The target is the Mu-like prophage FluMu protein gp41.

Target sequence: MDDQSNKQWDGLTISGELRIGVYYAGSLHKRFTLRMPVTGDLIAAQELHPNGPLQLVTVEVYRRQLLALGDIPPEHLTTDLLRSSLAEFDLGVIADADEELEKKLMPPSADSPTGGESSTD

Starting nanobody (VHH) binder, numbered sequentially along the chain: QVQLVESGGGLVQPGGSLRLSCAASRSGGRIIEMGWYRQAPGKERESVASHPRFMPIKYADSVKGRFTISRDNAKNTVYLQMNSLKPEDTAVYYCTTIIAFGFTRSWGQGTQVTVSS

Here is the predicted structure of the unmutated complex.
């Protein structure tokens, strides 16, 4: 099944590899593709977790940005899976990839995506 | 690891203003929150303001309307604009960050703010 969100994304992405990996259905999955976040990701994560904690909101946003993780079917690449199976080091790997995406949007000039403010990327 | 360098503290009269700055340098792990805590003598360290990446800015009730936190992401720097200062704001102010690697919190060495006549 094609993930329709993945099929519709023609913006910036980055590929990377988890250090430890997520075990799923008998296999260890490490290769990932991360898209840049959009305003809807932040809004949706906060609507699901209006009082946080920051850790859960962060995982929720990154889960939405993950277009792929190994061969895990998209409908099974969920926040619950990441909460139970993503190593803390690997959350950092995803976070570093997210930062590299941000750098690629605009070389060191001020970026101003929709909703960009003092706290934004 | 994250190294935090605060500046901007000092002695100020009641009603005055100060602006604290904190520059972060790191070798890995994205900073997902920057903020300020303070500790007055004989008291527990308390949160003053936080600026998380994915959640709203939050202030302690005692400073709402007087203090403003802001970030310059290009410089990895957080600021605390403190207006209408009161003697009870006297404390050591600590810059703090959370990084995504294990959501580890780091602290600066602190900068003294003294509000007195």
């Amino acid at each position: 099944m094609d993930d329709q969100s993945n099929k519709q994304w023609d913006g910036l992405t980055i590929s990377g590899e988890l250090r430890i990996g997520v075990y799923y259905a008998g296999s260890l999955h490490k290769r990932f593709t991360l898209r840049m976040p959009v305003t809807g990701d932040l809004i949706a994560a906060q609507e699901l977790h209006p009082n946080g904690p920051l850790q859960l909101v962060t995982v929720e946003v990154y889960r939405r940005q993950l277009l792929a993780l190994g061969d895990i079917p998209p409908e099974h690449l969920t926040t619950d899976l990441l909460r139970s199976s993503l190593a803390e080091f690997d959350l950092g790997v995803i976070a570093d990839a997210d930062e590299e995406l941000e750098k690629k949007l605009m070389p060191p000039s001020a970026d101003s995506p929709t909703g960009g403010e003092s706290s934004t990327d | 690891q994250v190294q935090l360098v605060e500046s901007g503290g000092g002695l100020v009269q009641p009603g005055g203003s100060l602006r604290l700055s904190c520059a972060a340098s790191r070798s890995g792990g994205r900073i997902i929150e920057m903020g300020w805590y303070r500790q007055a003598p004989g008291k527990e360290r308390e949160s003053v303001a936080s600026h998380p990446r994915f959640m709203p800015i939050k202030y302690a009730d005692s400073v709402k309307g007087r203090f403003t936190i802001s970030r310059d992401n290009a410089k990895n720097t957080v600021y605390l604009q403190m207006n209408s200062l009161k003697p009870e704001d006297t404390a050591v102010y600590y810059c703090t960050t959370i990084i995504a690697f294990g959501f580890t919190r780091s602290w600066g060495q602190g900068t003294q703010v003294t509000v007195s006549s």

All structures are computed models, and the effects on binding are predicted from them rather than measured.

The first mutant carries F54G in CDR2 of the binder and is predicted to be strongly deleterious. In the starting design, F54 rests against target L42, T58, V61 and Y62, and its backbone forms a hydrogen bond with target Q46. The glycine mutant has no reliable modelled pose. Removing the ring probably leaves this largely hydrophobic, helical patch uncovered, and the starting design remains the incumbent.

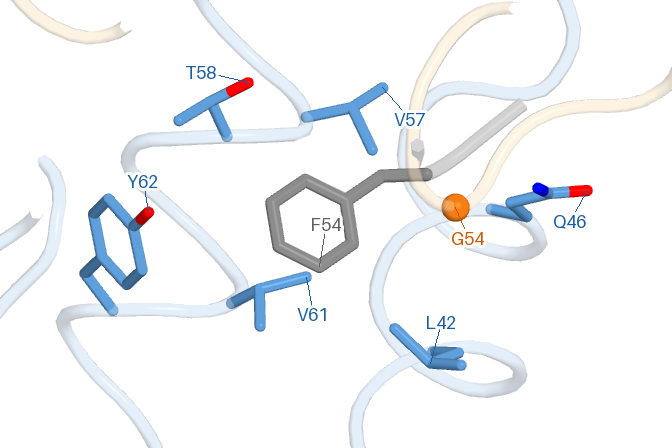
F54G is overlaid on the earlier pose, with the old side chain in gray, the new residue in orange and target L42, Q46, T58, V61 and Y62 in blue. The close-ups each come from a single predicted structure, whose polar contacts are dashed; some don't hold up in repeat predictions, and the text doesn't count them.

The triple mutant R26L/M55N/F101L ranks far lower than the incumbent. Before mutation, binder R26 has no stable contact, M55 lies against target G52, L54 and V57, and F101 only grazes target E88, F89 and G92. The mutant cannot be placed with confidence. The short asparagine may fail to cover the surface that methionine reaches, but its effect cannot be separated from those of the leucines.

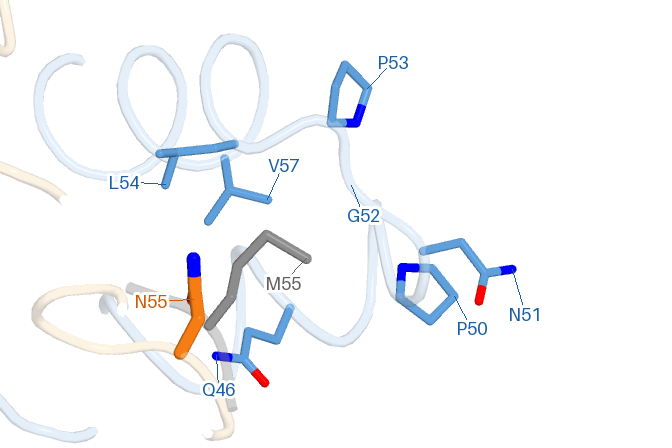
M55N is overlaid on the earlier pose, near target N51, G52, L54 and V57.

R30L, in CDR1, is expected to reduce affinity. Binder R30 runs along target A95 and E99 and forms salt bridges with target D98 and E102, whereas the leucine mutant yields no dependable pose. Leucine offers a nonpolar surface but no charge, which suggests that this acidic stretch of helix favors a basic partner.

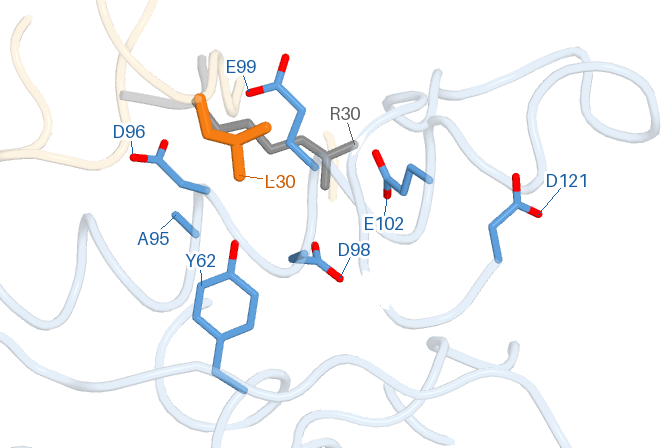
R30L is shown with target A95, D96, D98, E99 and E102.

At the same position, R30F is predicted to be deleterious. Its binding geometry is uncertain, so no new contacts can be assigned. Like leucine, phenylalanine cannot pair with the carboxylates of target D98 and E102, and its greater bulk apparently does not make up for the missing charge.

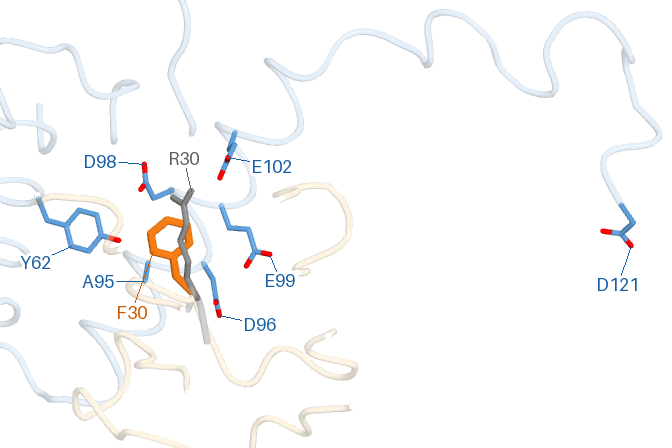
R30F is shown with target Y62, A95, D98, E99 and E102.

F103Y, in CDR3, is expected to reduce affinity sharply. Binder F103 sits against target Q55 and L91, and with tyrosine the complex is no longer modelled reliably. The only chemical difference is a hydroxyl at the tip of the ring, so the site may accommodate that added length or polarity poorly.

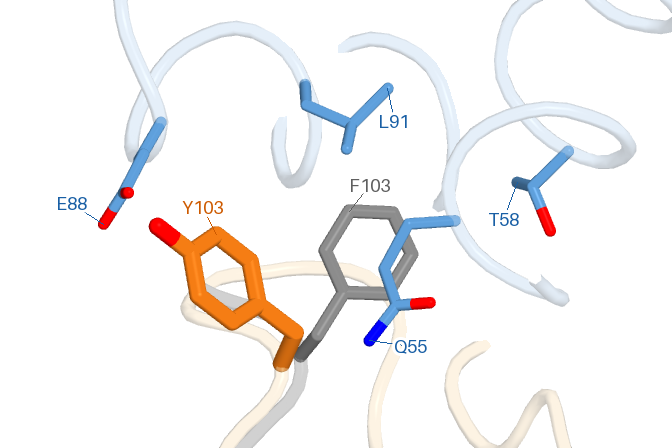
F103Y is overlaid on the earlier pose, beside target Q55, T58, E88 and L91.

The F54K mutant ranks far below the incumbent. No trustworthy pose shows what replaces the ring's contacts with target L42, T58, V61 and Y62. Lysine lacks a broad, flat face, and burying its charge in a mostly nonpolar patch would probably be costly.

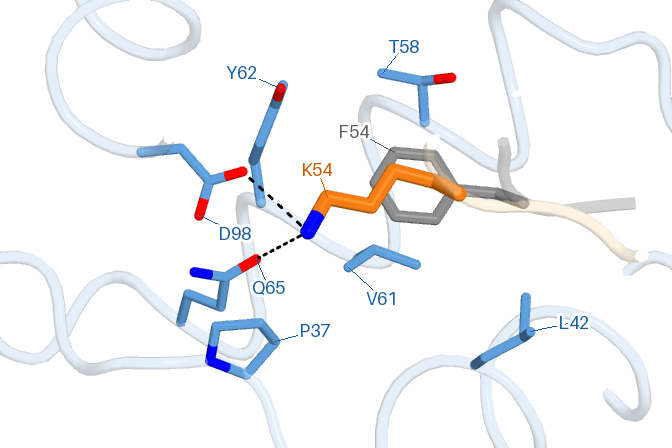
F54K is shown among target L42, T58, V61, Y62, Q65 and D98.

F101Q, in CDR3, is predicted to be beneficial. Where the phenylalanine only brushes target E88, F89 and G92, the glutamine settles against target F89. A hydrophobic ring gains little when it is hardly buried, and a flexible, polar side chain may suit this edge of the interface better. The F101Q mutant becomes the incumbent.

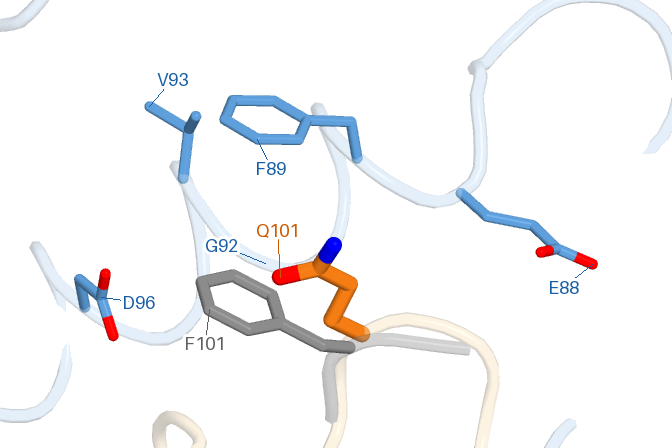
F101Q is shown with target E88, F89, G92, V93 and D96.

Adding G29Y in CDR1 gives a mutant that ranks lower. Binder G29 has marginal contact with target D96, and the tyrosine has only marginal contact with target E99. Meanwhile, binder Q101 trades target F89 for G92. The large ring thus gains almost no interface, and replacing glycine may restrict the loop next to binder R30.

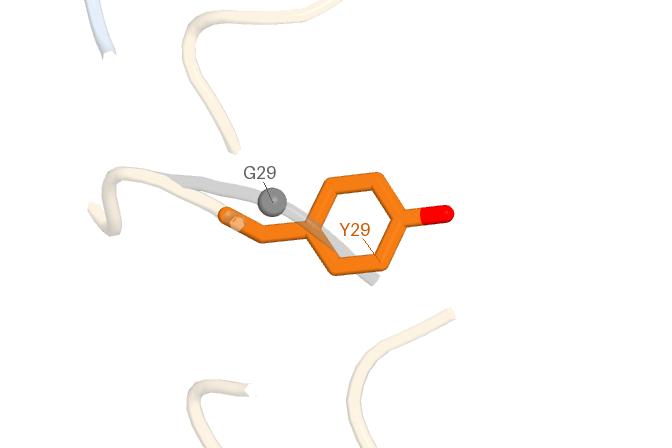
G29Y is shown with no target residue close enough to be drawn.

F54L is predicted to be highly deleterious. The incumbent's phenylalanine still covers target L42, T58, V61 and Y62, while the leucine mutant has no well-defined pose. Since leucine is also nonpolar, hydrophobicity alone seems insufficient here, and the size and shape of the aromatic ring probably matter.

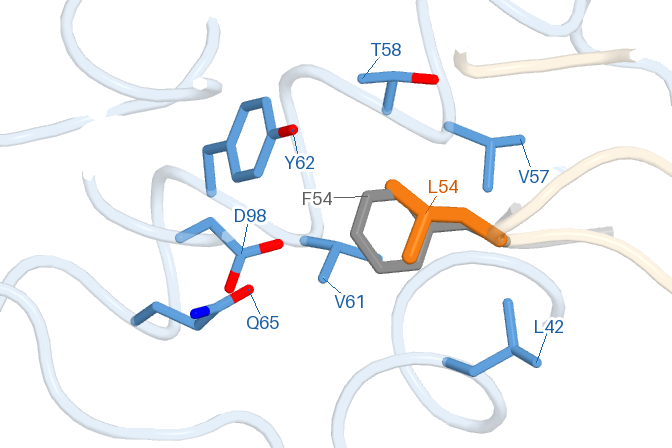
F54L is shown among target L42, V57, T58, V61 and Y62.

With F103L, affinity is expected to fall substantially. In the incumbent, binder F103 contacts target Q55, T58 and L91, but the mutant's placement is too uncertain to interpret. Leucine may be too small to span these residues. Together with the tyrosine result, this points to a preference for an unsubstituted phenyl ring.

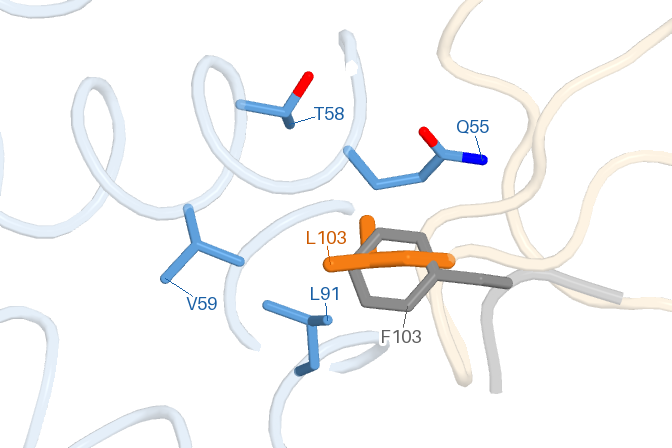
F103L is shown with target Q55, T58, V59 and L91.

I32M, in CDR1, is expected to enhance affinity. Isoleucine contacts target L54, whereas methionine reaches target T58, and the binder shifts its pose. Binder P52 and F103 gain contact with target L54 as binder E33 loses its packing there. The longer, unbranched side chain may let the neighboring loops seat more closely on the helix. I32M joins F101Q in the incumbent.

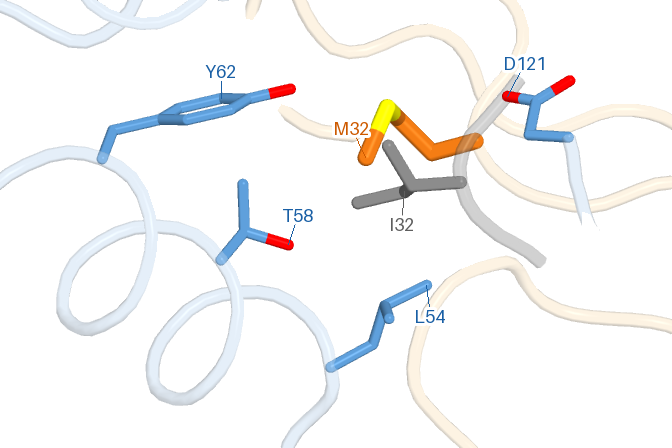
I32M is shown with target L54, T58 and Y62.

On this background, F54N ranks far lower. Binder F54 keeps its contacts with target L42, T58, V61 and Y62 in the shifted incumbent, but no convincing arrangement emerges with asparagine. A small, polar amide is an unlikely substitute for the ring, consistent with the glycine, lysine and leucine mutants.

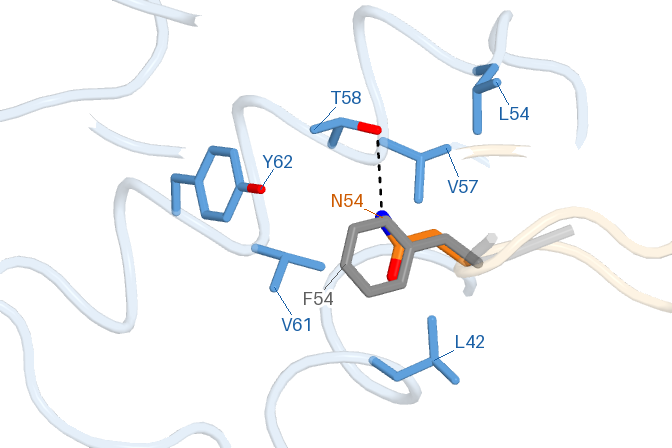
F54N is shown among target L42, L54, V57, T58, V61 and Y62.

The combination R26Y/H51S/F103Y is predicted to be strongly deleterious. Binder R26 forms a salt bridge with target E99 in the current incumbent, and Y26 makes no lasting contact in its place. Neither histidine nor serine at binder position 51 engages the target consistently. Y103 retains the contacts with target L54, Q55, T58 and L91 and adds a hydrogen bond to T58. That bond may not repay the cost of taking a hydroxyl out of water. The earlier single mutant makes F103Y a likely contributor, although the other mutations may also matter.

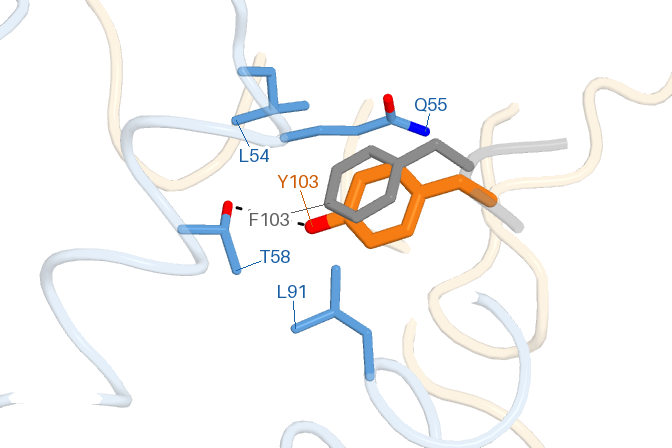
F103Y is shown with target L54, Q55, T58 and L91.

M32H is expected to reduce affinity greatly. Histidine keeps methionine's contact with target T58 and adds packing and a hydrogen bond with target Y62. However, the pose moves, binder R30 loses its backbone hydrogen bond to target D96, and binder P52 parts from target L54. The rigid, polar ring appears to gain local contacts at the expense of the wider fit.

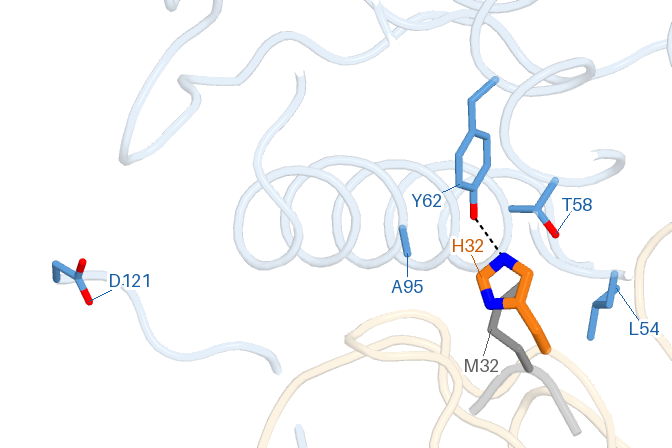
M32H is shown with target L54, T58, Y62 and A95.

The CDR1 mutant E33I ranks lower than the incumbent. The glutamate only skims target L54, while isoleucine packs against it and binder P52 loses its own contact with that leucine. The branched side chain may simply compete with the proline, exchanging an existing hydrophobic contact for a less useful one.

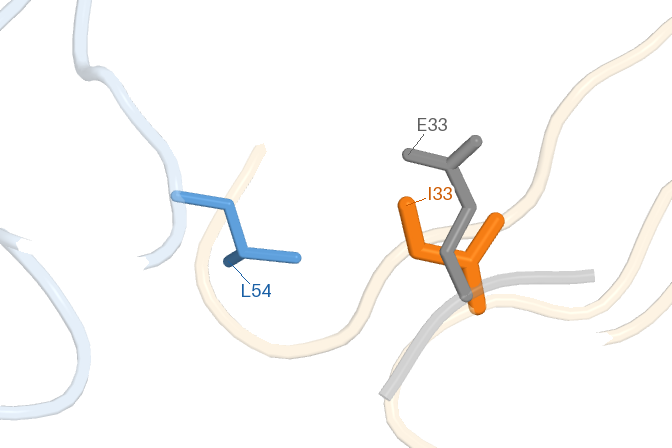
E33I is shown beside target L54.

R26K/M55Q/I99T, with a mutation in each CDR, is predicted to be beneficial. In the incumbent, binder M55 lies against target N51, G52 and L54. The glutamine replacing it hydrogen-bonds to the backbone of target G52 and contacts target L54 and V57. Binder K26 does not retain the salt bridge to target E99, and binder position 99 has no persistent contact before or after. The pose shifts, and binder Q101 leaves target F89. Glutamine plausibly suits a site where loop backbone adjoins nonpolar side chains, but no mutant isolates its contribution. All three mutations pass into the incumbent.

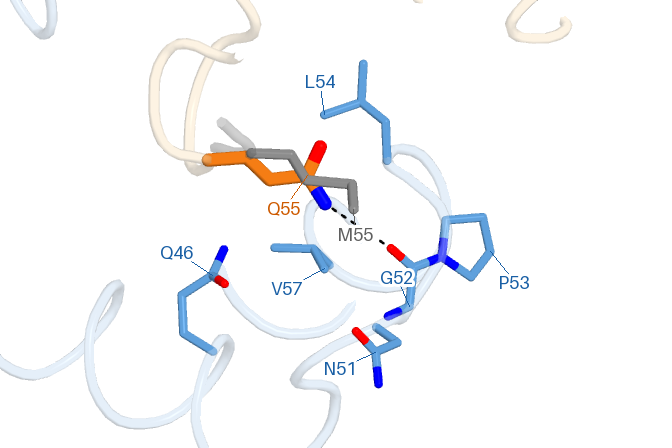
Binder M55Q is shown with target N51, G52, P53, L54 and V57.

R30A/R53M/F103Y ranks far lower. In the incumbent, binder R30 and R53 each form salt bridges with target D98 and E102, and binder F103 rests on target L54, Q55, T58 and L91. The mutant gives no credible pose. It removes the positive charges facing the acidic helix and introduces a tyrosine already predicted to be deleterious alone, so the share due to either arginine is unknown.

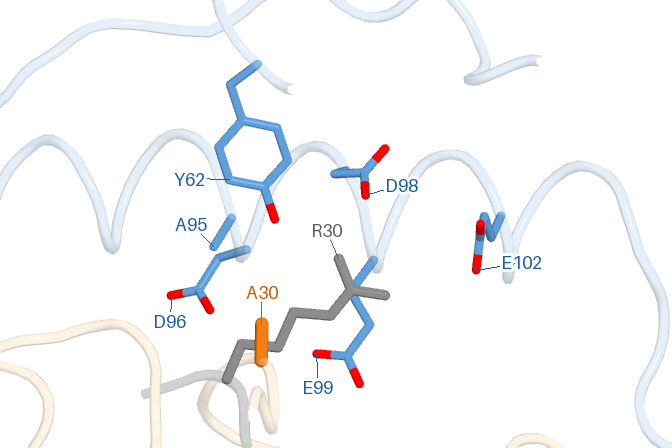
R30A is shown with target A95, D96, D98, E99 and E102.

The best design overall is R26K/I32M/M55Q/I99T/F101Q, which ranks far higher than the starting nanobody and has a confidently predicted interface.

Final sequence: QVQLVESGGGLVQPGGSLRLSCAASKSGGRIMEMGWYRQAPGKERESVASHPRFQPIKYADSVKGRFTISRDNAKNTVYLQMNSLKPEDTAVYYCTTITAQGFTRSWGQGTQVTVSS

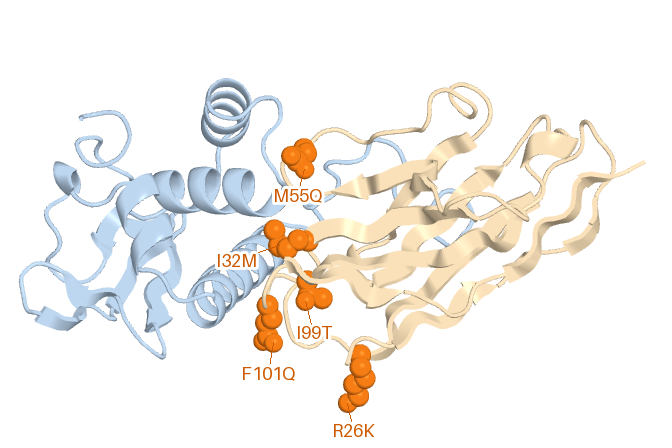
The final complex is shown with the target in pale blue, the binder in pale orange and the side chains that differ from the start as orange spheres.

The predictions favor a binder anchored by phenylalanines at positions 54 and 103. F54 covers target L42, T58, V61 and Y62, while F103 covers target L54, Q55, T58 and L91. Every replacement tried is predicted to be strongly deleterious, including leucine at either site and tyrosine at 103. Beside this core, target D98 and E102 appear to favor positive charge, supplied by binder R30 and R53, although only R30 is tested alone.

Around these anchors, the predictions favor a flexible, nonpolar methionine at binder position 32 against target T58, with binder P52 and I98 resting on target L54. Glutamine is preferred to phenylalanine at the peripheral binder position 101. At binder position 55, a glutamine that reaches the backbone of target G52 is favored in the company of R26K and I99T. The predictions disfavor hydrophobic replacements for R30, as well as tyrosine at binder position 29, histidine at 32 and isoleucine at 33. An added hydrogen bond or hydrophobic contact does not by itself raise predicted affinity, particularly when neighboring contacts are lost in the exchange.